# Nanobody variants against a Pseudomonadota GTP-binding protein

Target, a GTP-binding protein from Pseudomonadota: MQVDHHDLYQEFPEFKDAIEALKTSNAYFARQFASYSRLTGKVEDLEEHDMPVADFTMEDMKKQRVKLKDEIYHLLLAFRAGQQSVKA

Starting nanobody, numbered sequentially along the chain: EVQLLESGGGEVQPGGSLRLSCAASGFTVGTSVMSWYRQAPGKQREWVSVILRSGTTIHAESVKGRFTISRDNAKNTLYLQMSSLRAEDTAVYYCAKLERKDGIFVAYWGQGTLVTVKP

Structure prediction before any mutation:
């Protein structure tokens, strides 16, 4: 249980149930969730150790992380909107 | 004002195909997050598919490989191509526009189109 930094459960606490449902029911979501965690660990490891990487490499990794978070967020929203009982 | 109108529903045999359309006005489909949902009688509405602003498409596992969301920006229209249809796909299908307005999530819904897969 890695819960110490950029944990998507902590970033989206209101979506905890949706995250758990999609992780077990949707392969694309599970992959993007894992990629976000893996990429976050790489960025934090590089920053903590002051490793010499090209600036555009670090910038690209951070851009990818932002894109993954945005996709995860919108998929969580789409899933949640379907769960709401609407008697129109 | 946002308007969404679904069409293309009807009766189909198991294993058959249908293409649903969602004609949009009041906004641009090609720069919006768009989604399909369905609601079977007596059941909660369920998410079917979403297309993101980037064009990335994601489908619920129950329809993956059988349904494909797409859009035609020139016609400002969202589509759901359905194939290998099964009885459990019988439902009213809705398209929706999803957006954040002033930091608040807002969904706009169409009226729905009925898909019936005959036993």
């Amino acid at each position: 249980m890695q819960v110490d930094h950029h944990d998507l459960y902590q970033e989206f606490p209101e979506f905890k149930d949706a995250i758990e449902a999609l992780k077990t029911s949707n392969a694309y979501f599970a992959r993007q969730f894992a990629s976000y965690s893996r990429l976050t660990g790489k960025v934090e490891d590089l920053e903590e150790h002051d490793m010499p990487v090209a600036d555009f490499t670090m910038e690209d990794m951070k851009k990818q992380r932002v894109k993954l978070k945005d996709e995860i967020y919108h998929l969580l929203l789409a899933f949640r909107a379907g769960q709401q009982s609407v008697k129109a | 004002e946002v308007q969404l109108l679904e069409s293309g529903g009807g009766e189909v045999q198991p294993g058959g195909s249908l293409r649903l359309s969602c004609a949009a006005s009041g906004f641009t489909v090609g720069t919006s997050v768009m989604s399909w949902y369905r609601q079977a009688p007596g059941k909660q509405r369920e998410w079917v598919s979403v297309i993101l602003r980037s064009g990335t498409t994601i489908h619920a596992e129950s329809v993956k490989g059988r349904f494909t969301i797409s859009r035609d920006n020139a016609k400002n229209t969202l589509y759901l191509q359905m194939s290998s249809l099964r009885a459990e796909d019988t439902a009213v299908y809705y398209c929706a526009k999803l957006e954040r307005k002033d930091g608040i999530f807002v969904a706009y819904w169409g009226q729905g189109t009925l898909v019936t897969v005959k036993p």

All structures and binding outcomes here are computational predictions, and none comes from an experiment.

## 1. Position 98

Mutating the nanobody's leucine 98 to tryptophan is predicted to be deleterious. In the starting design, this CDR3 leucine rests against Ala78 on a target helix, whereas the variant cannot be placed on the target with confidence. A small alanine lets the binder approach closely, which may leave too little room for an indole ring. The starting design remains the running best.

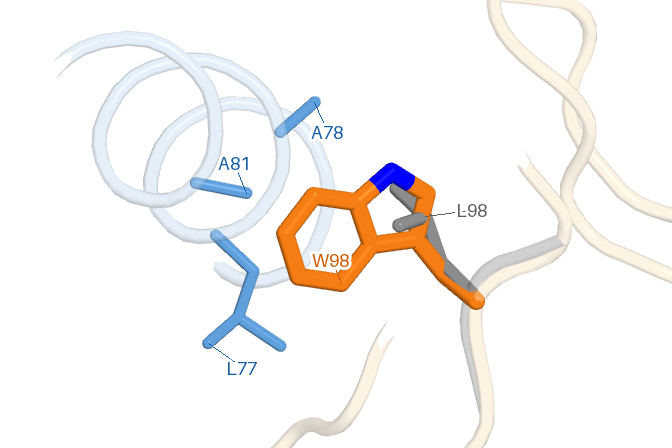
Leucine 98 (gray) to tryptophan (orange), overlaid on the earlier pose, with target Leu77, Ala78 and Ala81 in blue. The close-ups each come from a single predicted structure, whose polar contacts are dashed; the text counts only contacts that most of the models share.

## 2. Position 58

The design with isoleucine 58 to tyrosine, in CDR2, underperforms the running best in silico. Ile58 makes hydrophobic contact with target Tyr28 and Leu75, but with tyrosine no reliable binding geometry emerges. This patch may suit a compact aliphatic side chain better than a long ring with a polar tip.

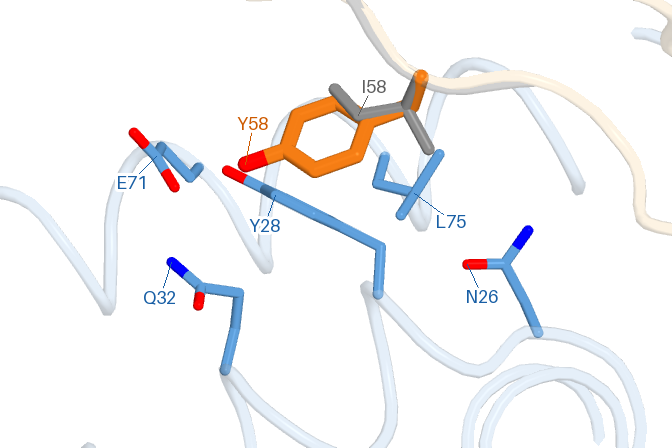
Isoleucine 58 to tyrosine, overlaid on the earlier pose, near target Tyr28 and Leu75.

## 3. Position 50

Changing valine 50 to tryptophan makes the nanobody less likely to bind, by the model. Val50 in CDR2 meets target Ala78, as the binder's Leu98 does, and enlarging it likewise leaves the complex uncertain. Crowding against the helix is a plausible cause, and valine stays.

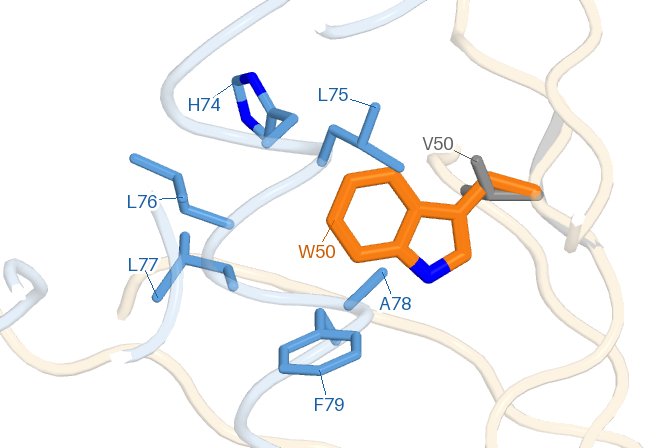
Valine 50 to tryptophan, overlaid on the earlier pose, near target His74, Leu75 and Ala78.

## 4. Positions 56 and 98

Threonine 56 to tyrosine and leucine 98 to tyrosine are together predicted to be deleterious. Thr56 in CDR2 only grazes target Tyr28 and Glu71, while Leu98 lies against target Ala78. The double mutant has no dependable placement and is set aside. The result fits limited space at position 98, although either mutation could be responsible.

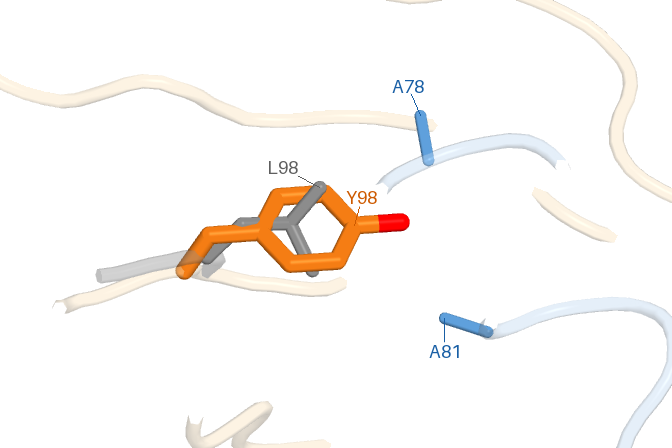
Leucine 98 to tyrosine, overlaid on the earlier pose, beside target Ala78 and Ala81.

## 5. Positions 59 and 100

Combining histidine 59 to serine with arginine 100 to leucine is predicted to be neutral. Residue 59 in CDR2 hydrogen-bonds to target Asn26 through its backbone, and serine preserves that bond. In CDR3, leucine takes over the arginine's contact with target Tyr73. The preserved contacts fit the outcome, though opposing effects could also cancel, and neither mutation is kept.

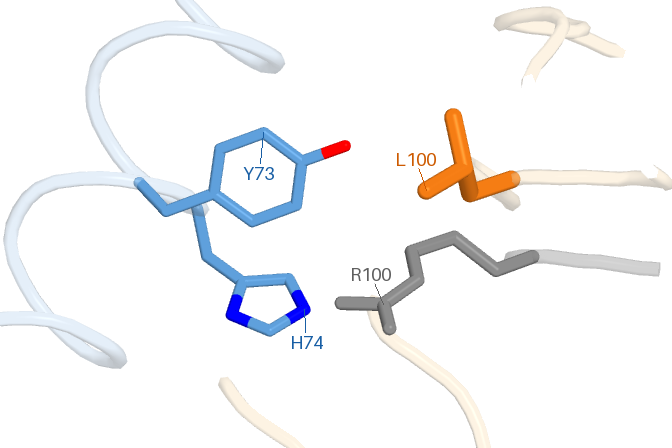
Arginine 100 to leucine, with target Tyr73 and His74.

## 6. Position 59

With histidine 59 to tyrosine, the design performs about as well as the running best in silico. The backbone hydrogen bond to target Asn26 again persists. Because the main chain supplies this contact, the identity of the side chain probably matters little. His59 is retained.

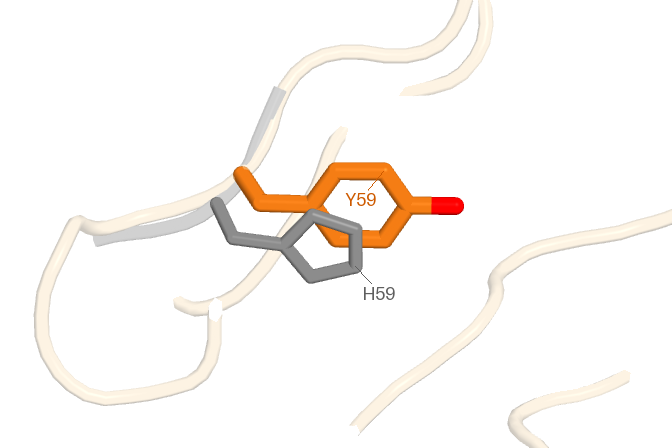
Histidine 59 to tyrosine, with no target residue near enough to be shown.

## 7. Position 52

The mutation of leucine 52 to histidine lowers the modelled likelihood of binding. Leu52 in CDR2 sits against target Glu71, possibly along the nonpolar stem of the glutamate, and the variant yields no trustworthy complex. A polar, rigid imidazole may be a poor substitute in such a contact, even beside an acidic residue. Leucine stays.

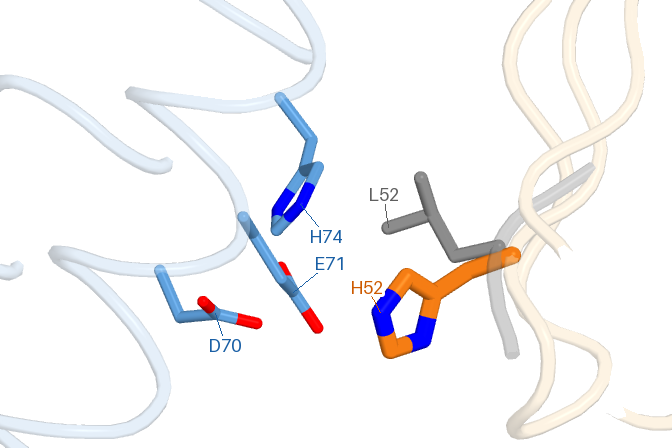
Leucine 52 to histidine, overlaid on the earlier pose, near target Asp70, Glu71 and His74.

## 8. Positions 56 and 58

A design pairing threonine 56 to histidine with isoleucine 58 to phenylalanine underperforms in silico. The original residues both reach target Tyr28, Thr56 marginally and Ile58 more fully, but with the two rings installed the nanobody's position is uncertain. This agrees with a preference for compact residues at position 58, without isolating that mutation. The running best is still the starting design.

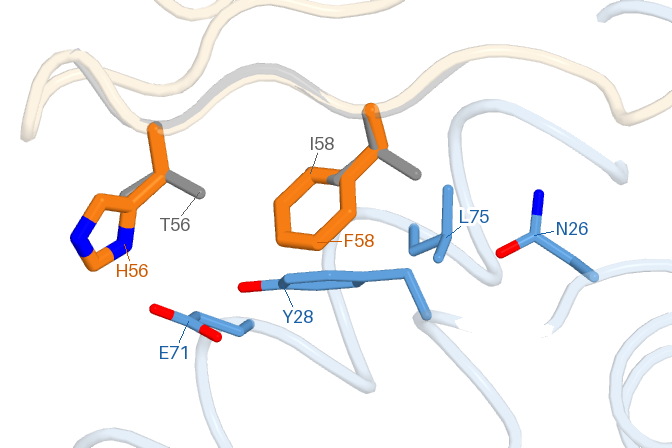
Isoleucine 58 to phenylalanine and threonine 56 to histidine, overlaid on the earlier pose, near target Tyr28, Glu71 and Leu75.

## 9. Position 105

Mutating phenylalanine 105 to glycine, in CDR3, is predicted to be strongly beneficial. The phenyl ring lies against target Leu77 and Ala81, whereas glycine only brushes target Tyr73 and Leu77. Meanwhile, the binder's Leu98 gains contact with Leu77.

A side chain can therefore touch the target and still be unfavorable. Removing the ring may let the loop settle better against the helix, perhaps helped by the wider range of backbone angles open to glycine. This design becomes the running best.

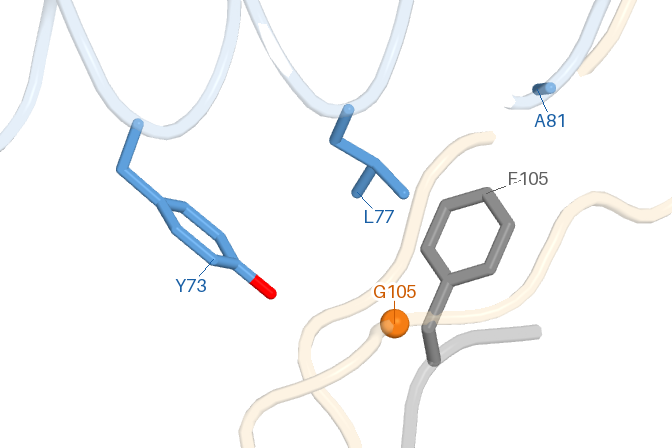
Phenylalanine 105 to glycine, with target Tyr73, Leu77 and Ala81.

## 10. Positions 58 and 104

Adding isoleucine 58 to valine and isoleucine 104 to lysine gives a design that outperforms the running best in silico. Valine, one carbon smaller, keeps the contacts with target Tyr28 and Leu75. Ile104 in CDR3 skims target Glu14, Phe15, Tyr73, Leu77 and Arg80, while lysine retains only a faint contact with Tyr73. The binder's framework residue Trp47 loses contact with target Leu75.

These contacts do not readily explain the gain. Lysine may suit a peripheral position better than a hydrophobic residue does, but neither mutation can be credited alone. Both are carried forward with Gly105.

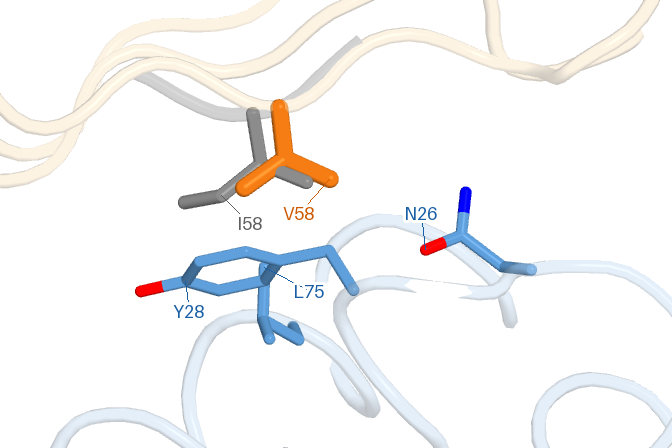
Isoleucine 58 to valine, with target Asn26, Tyr28 and Leu75.

## 11. Position 98

Changing leucine 98 to phenylalanine makes the design far less likely to bind, by the model. In the running best, Leu98 contacts target Ala78, and phenylalanine extends this to Leu77 and Ala81, so lost contact is not the explanation. As with tryptophan and tyrosine here, the ring may be too bulky for CDR3 to sit favorably against the helix. Leu98 is retained.

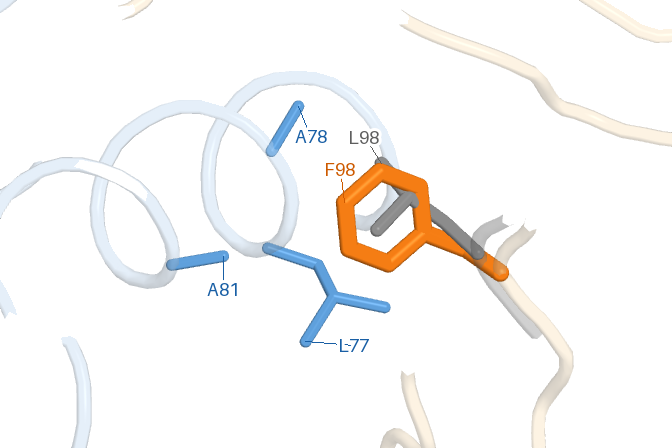
Leucine 98 to phenylalanine, with target Leu77, Ala78 and Ala81.

## 12. Position 100

Arginine 100 to leucine, as a single mutation, is predicted to be deleterious. Leucine maintains contact with target Tyr73 and also reaches Leu77. However, a hydrogen bond that the running best makes from its Gly105 backbone to Tyr73 disappears.

That loss may outweigh the added hydrophobic contact. It would also explain why Leu100 is tolerated alongside Ser59 in design 5, where Phe105 has no such bond to lose. Arginine stays.

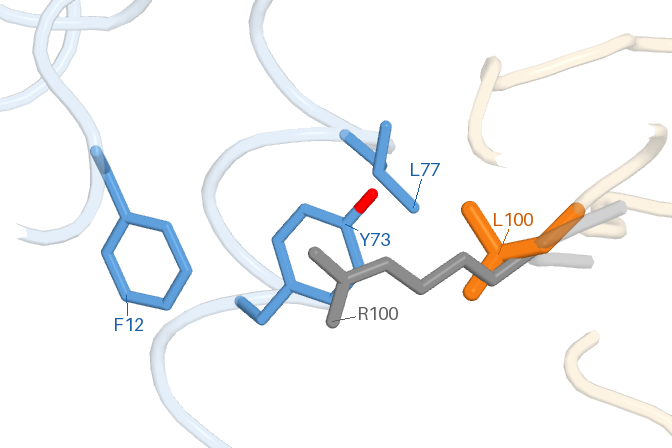
Arginine 100 to leucine, with target Phe12, Tyr73 and Leu77.

## 13. Position 58

The design carrying valine 58 to tyrosine underperforms by a wide margin in silico. Valine fits against target Tyr28 and Leu75, while the tyrosine variant cannot be positioned reliably and is dropped. Tyrosine is thus unfavorable in place of either isoleucine or valine, which suggests a local limit on size that the CDR3 mutations do not relieve.

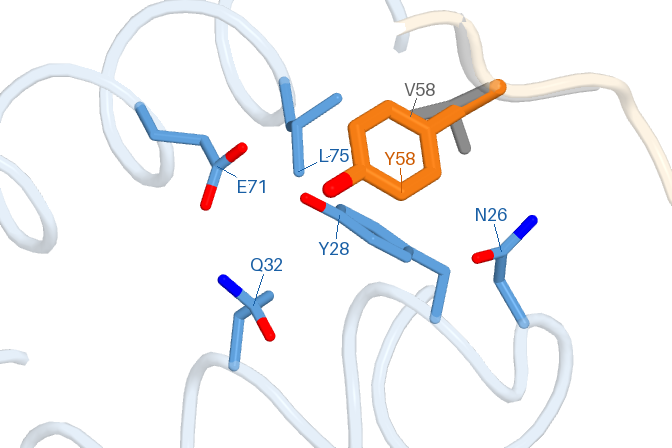
Valine 58 to tyrosine, overlaid on the earlier pose, near target Tyr28 and Leu75.

## 14. Position 105

Reverting glycine 105 to phenylalanine is predicted to be deleterious. The ring regains target Leu77 and Ala81, but the backbone hydrogen bond from residue 105 to target Tyr73 is lost. The binder's Arg100 forms its own hydrogen bond to Tyr73, apparently without making up the difference. The result agrees with design 9, and glycine is kept.

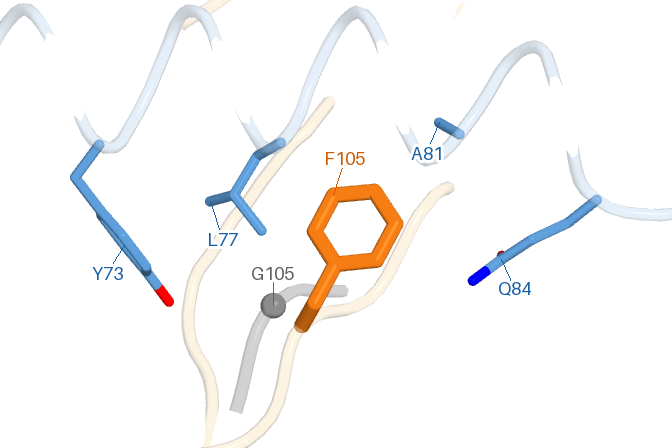
Glycine 105 to phenylalanine, with target Tyr73, Leu77 and Ala81.

## 15. Position 100

With arginine 100 to lysine, the nanobody is about as likely to bind as before, by the model. Both residues lie against target Tyr73. Each offers a long, flexible chain ending in a positive charge, so the guanidinium group itself seems dispensable. The running best is unchanged.

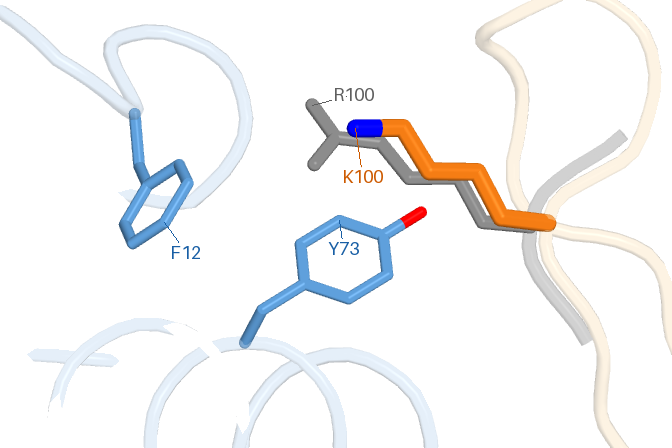
Arginine 100 to lysine, with target Phe12 and Tyr73.

## 16. Position 100

Mutating arginine 100 to histidine is predicted to be neutral. Histidine preserves the contact with target Tyr73 and adds a hydrogen bond to it. Such a bond may bring little net gain when it replaces bonds to water. The position appears to accept several polar side chains, and Arg100 stays.

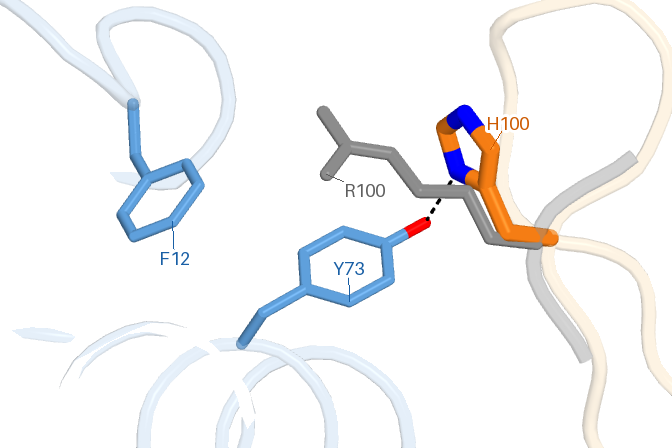
Arginine 100 to histidine, with target Phe12 and Tyr73.

## 17. Position 58

Valine 58 to tryptophan is predicted to be strongly deleterious. The valine's fit against target Tyr28 and Leu75 gives way to a complex that cannot be modelled with confidence. Every design with an aromatic residue at position 58 underperforms, consistent with too little space for a ring.

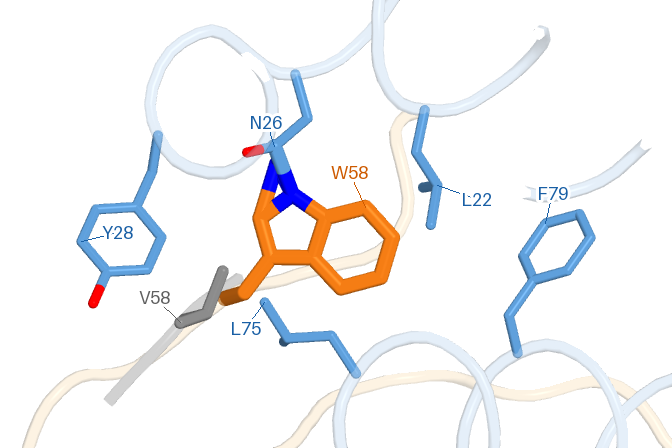
Valine 58 to tryptophan, with target Tyr28, Leu75 and Phe79.

## Overall best design and target preferences

Design 10 is the overall best and far outperforms the starting nanobody in silico, with moderate confidence in its predicted interface. It carries isoleucine 58 to valine, isoleucine 104 to lysine and phenylalanine 105 to glycine.

Its sequence is: EVQLLESGGGEVQPGGSLRLSCAASGFTVGTSVMSWYRQAPGKQREWVSVILRSGTTVHAESVKGRFTISRDNAKNTLYLQMSSLRAEDTAVYYCAKLERKDGKGVAYWGQGTLVTVKP

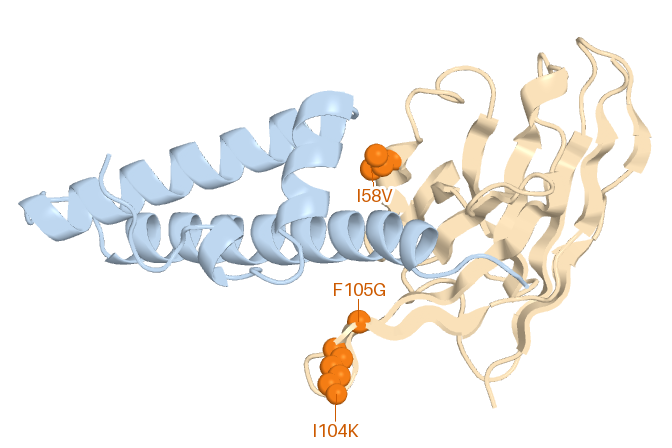
The final complex, with the target in pale blue, the nanobody in pale orange and the side chains that differ from the start as orange spheres.

The modelled interface centers on the target's helical surface from Glu71 to Gly82. The binder's Tyr37, Trp47, Val50 and Leu98 surround target Ala78, with Tyr37 hydrogen-bonding to its backbone. Along the same helix, binder Leu52 meets Glu71, Val33 meets His74 and Trp109 meets Ala81. At the edges, binder Arg45 hydrogen-bonds to target Ser85, and binder Glu61 to the backbone of target Ala27. Val33 and the framework residues are not varied, so their preferences remain untested.

The predictions favor compact aliphatic side chains at the tested hydrophobic contacts: Val50 and Leu98 against target Ala78, Leu52 against Glu71, and valine or isoleucine at position 58 against Tyr28 and Leu75. Near target Tyr73, they favor glycine at position 105, with its backbone available for a hydrogen bond, and arginine, lysine or histidine at position 100. Position 59 contacts the target through its backbone and appears permissive, while Lys104 is supported only together with Val58.

The predictions disfavor aromatic rings at binder positions 50, 58, 98 and 105, histidine at 52, and leucine at 100 once Gly105 is present. On this helical surface, they favor modest side chains that fit over larger ones, even when the larger ones touch more of the target.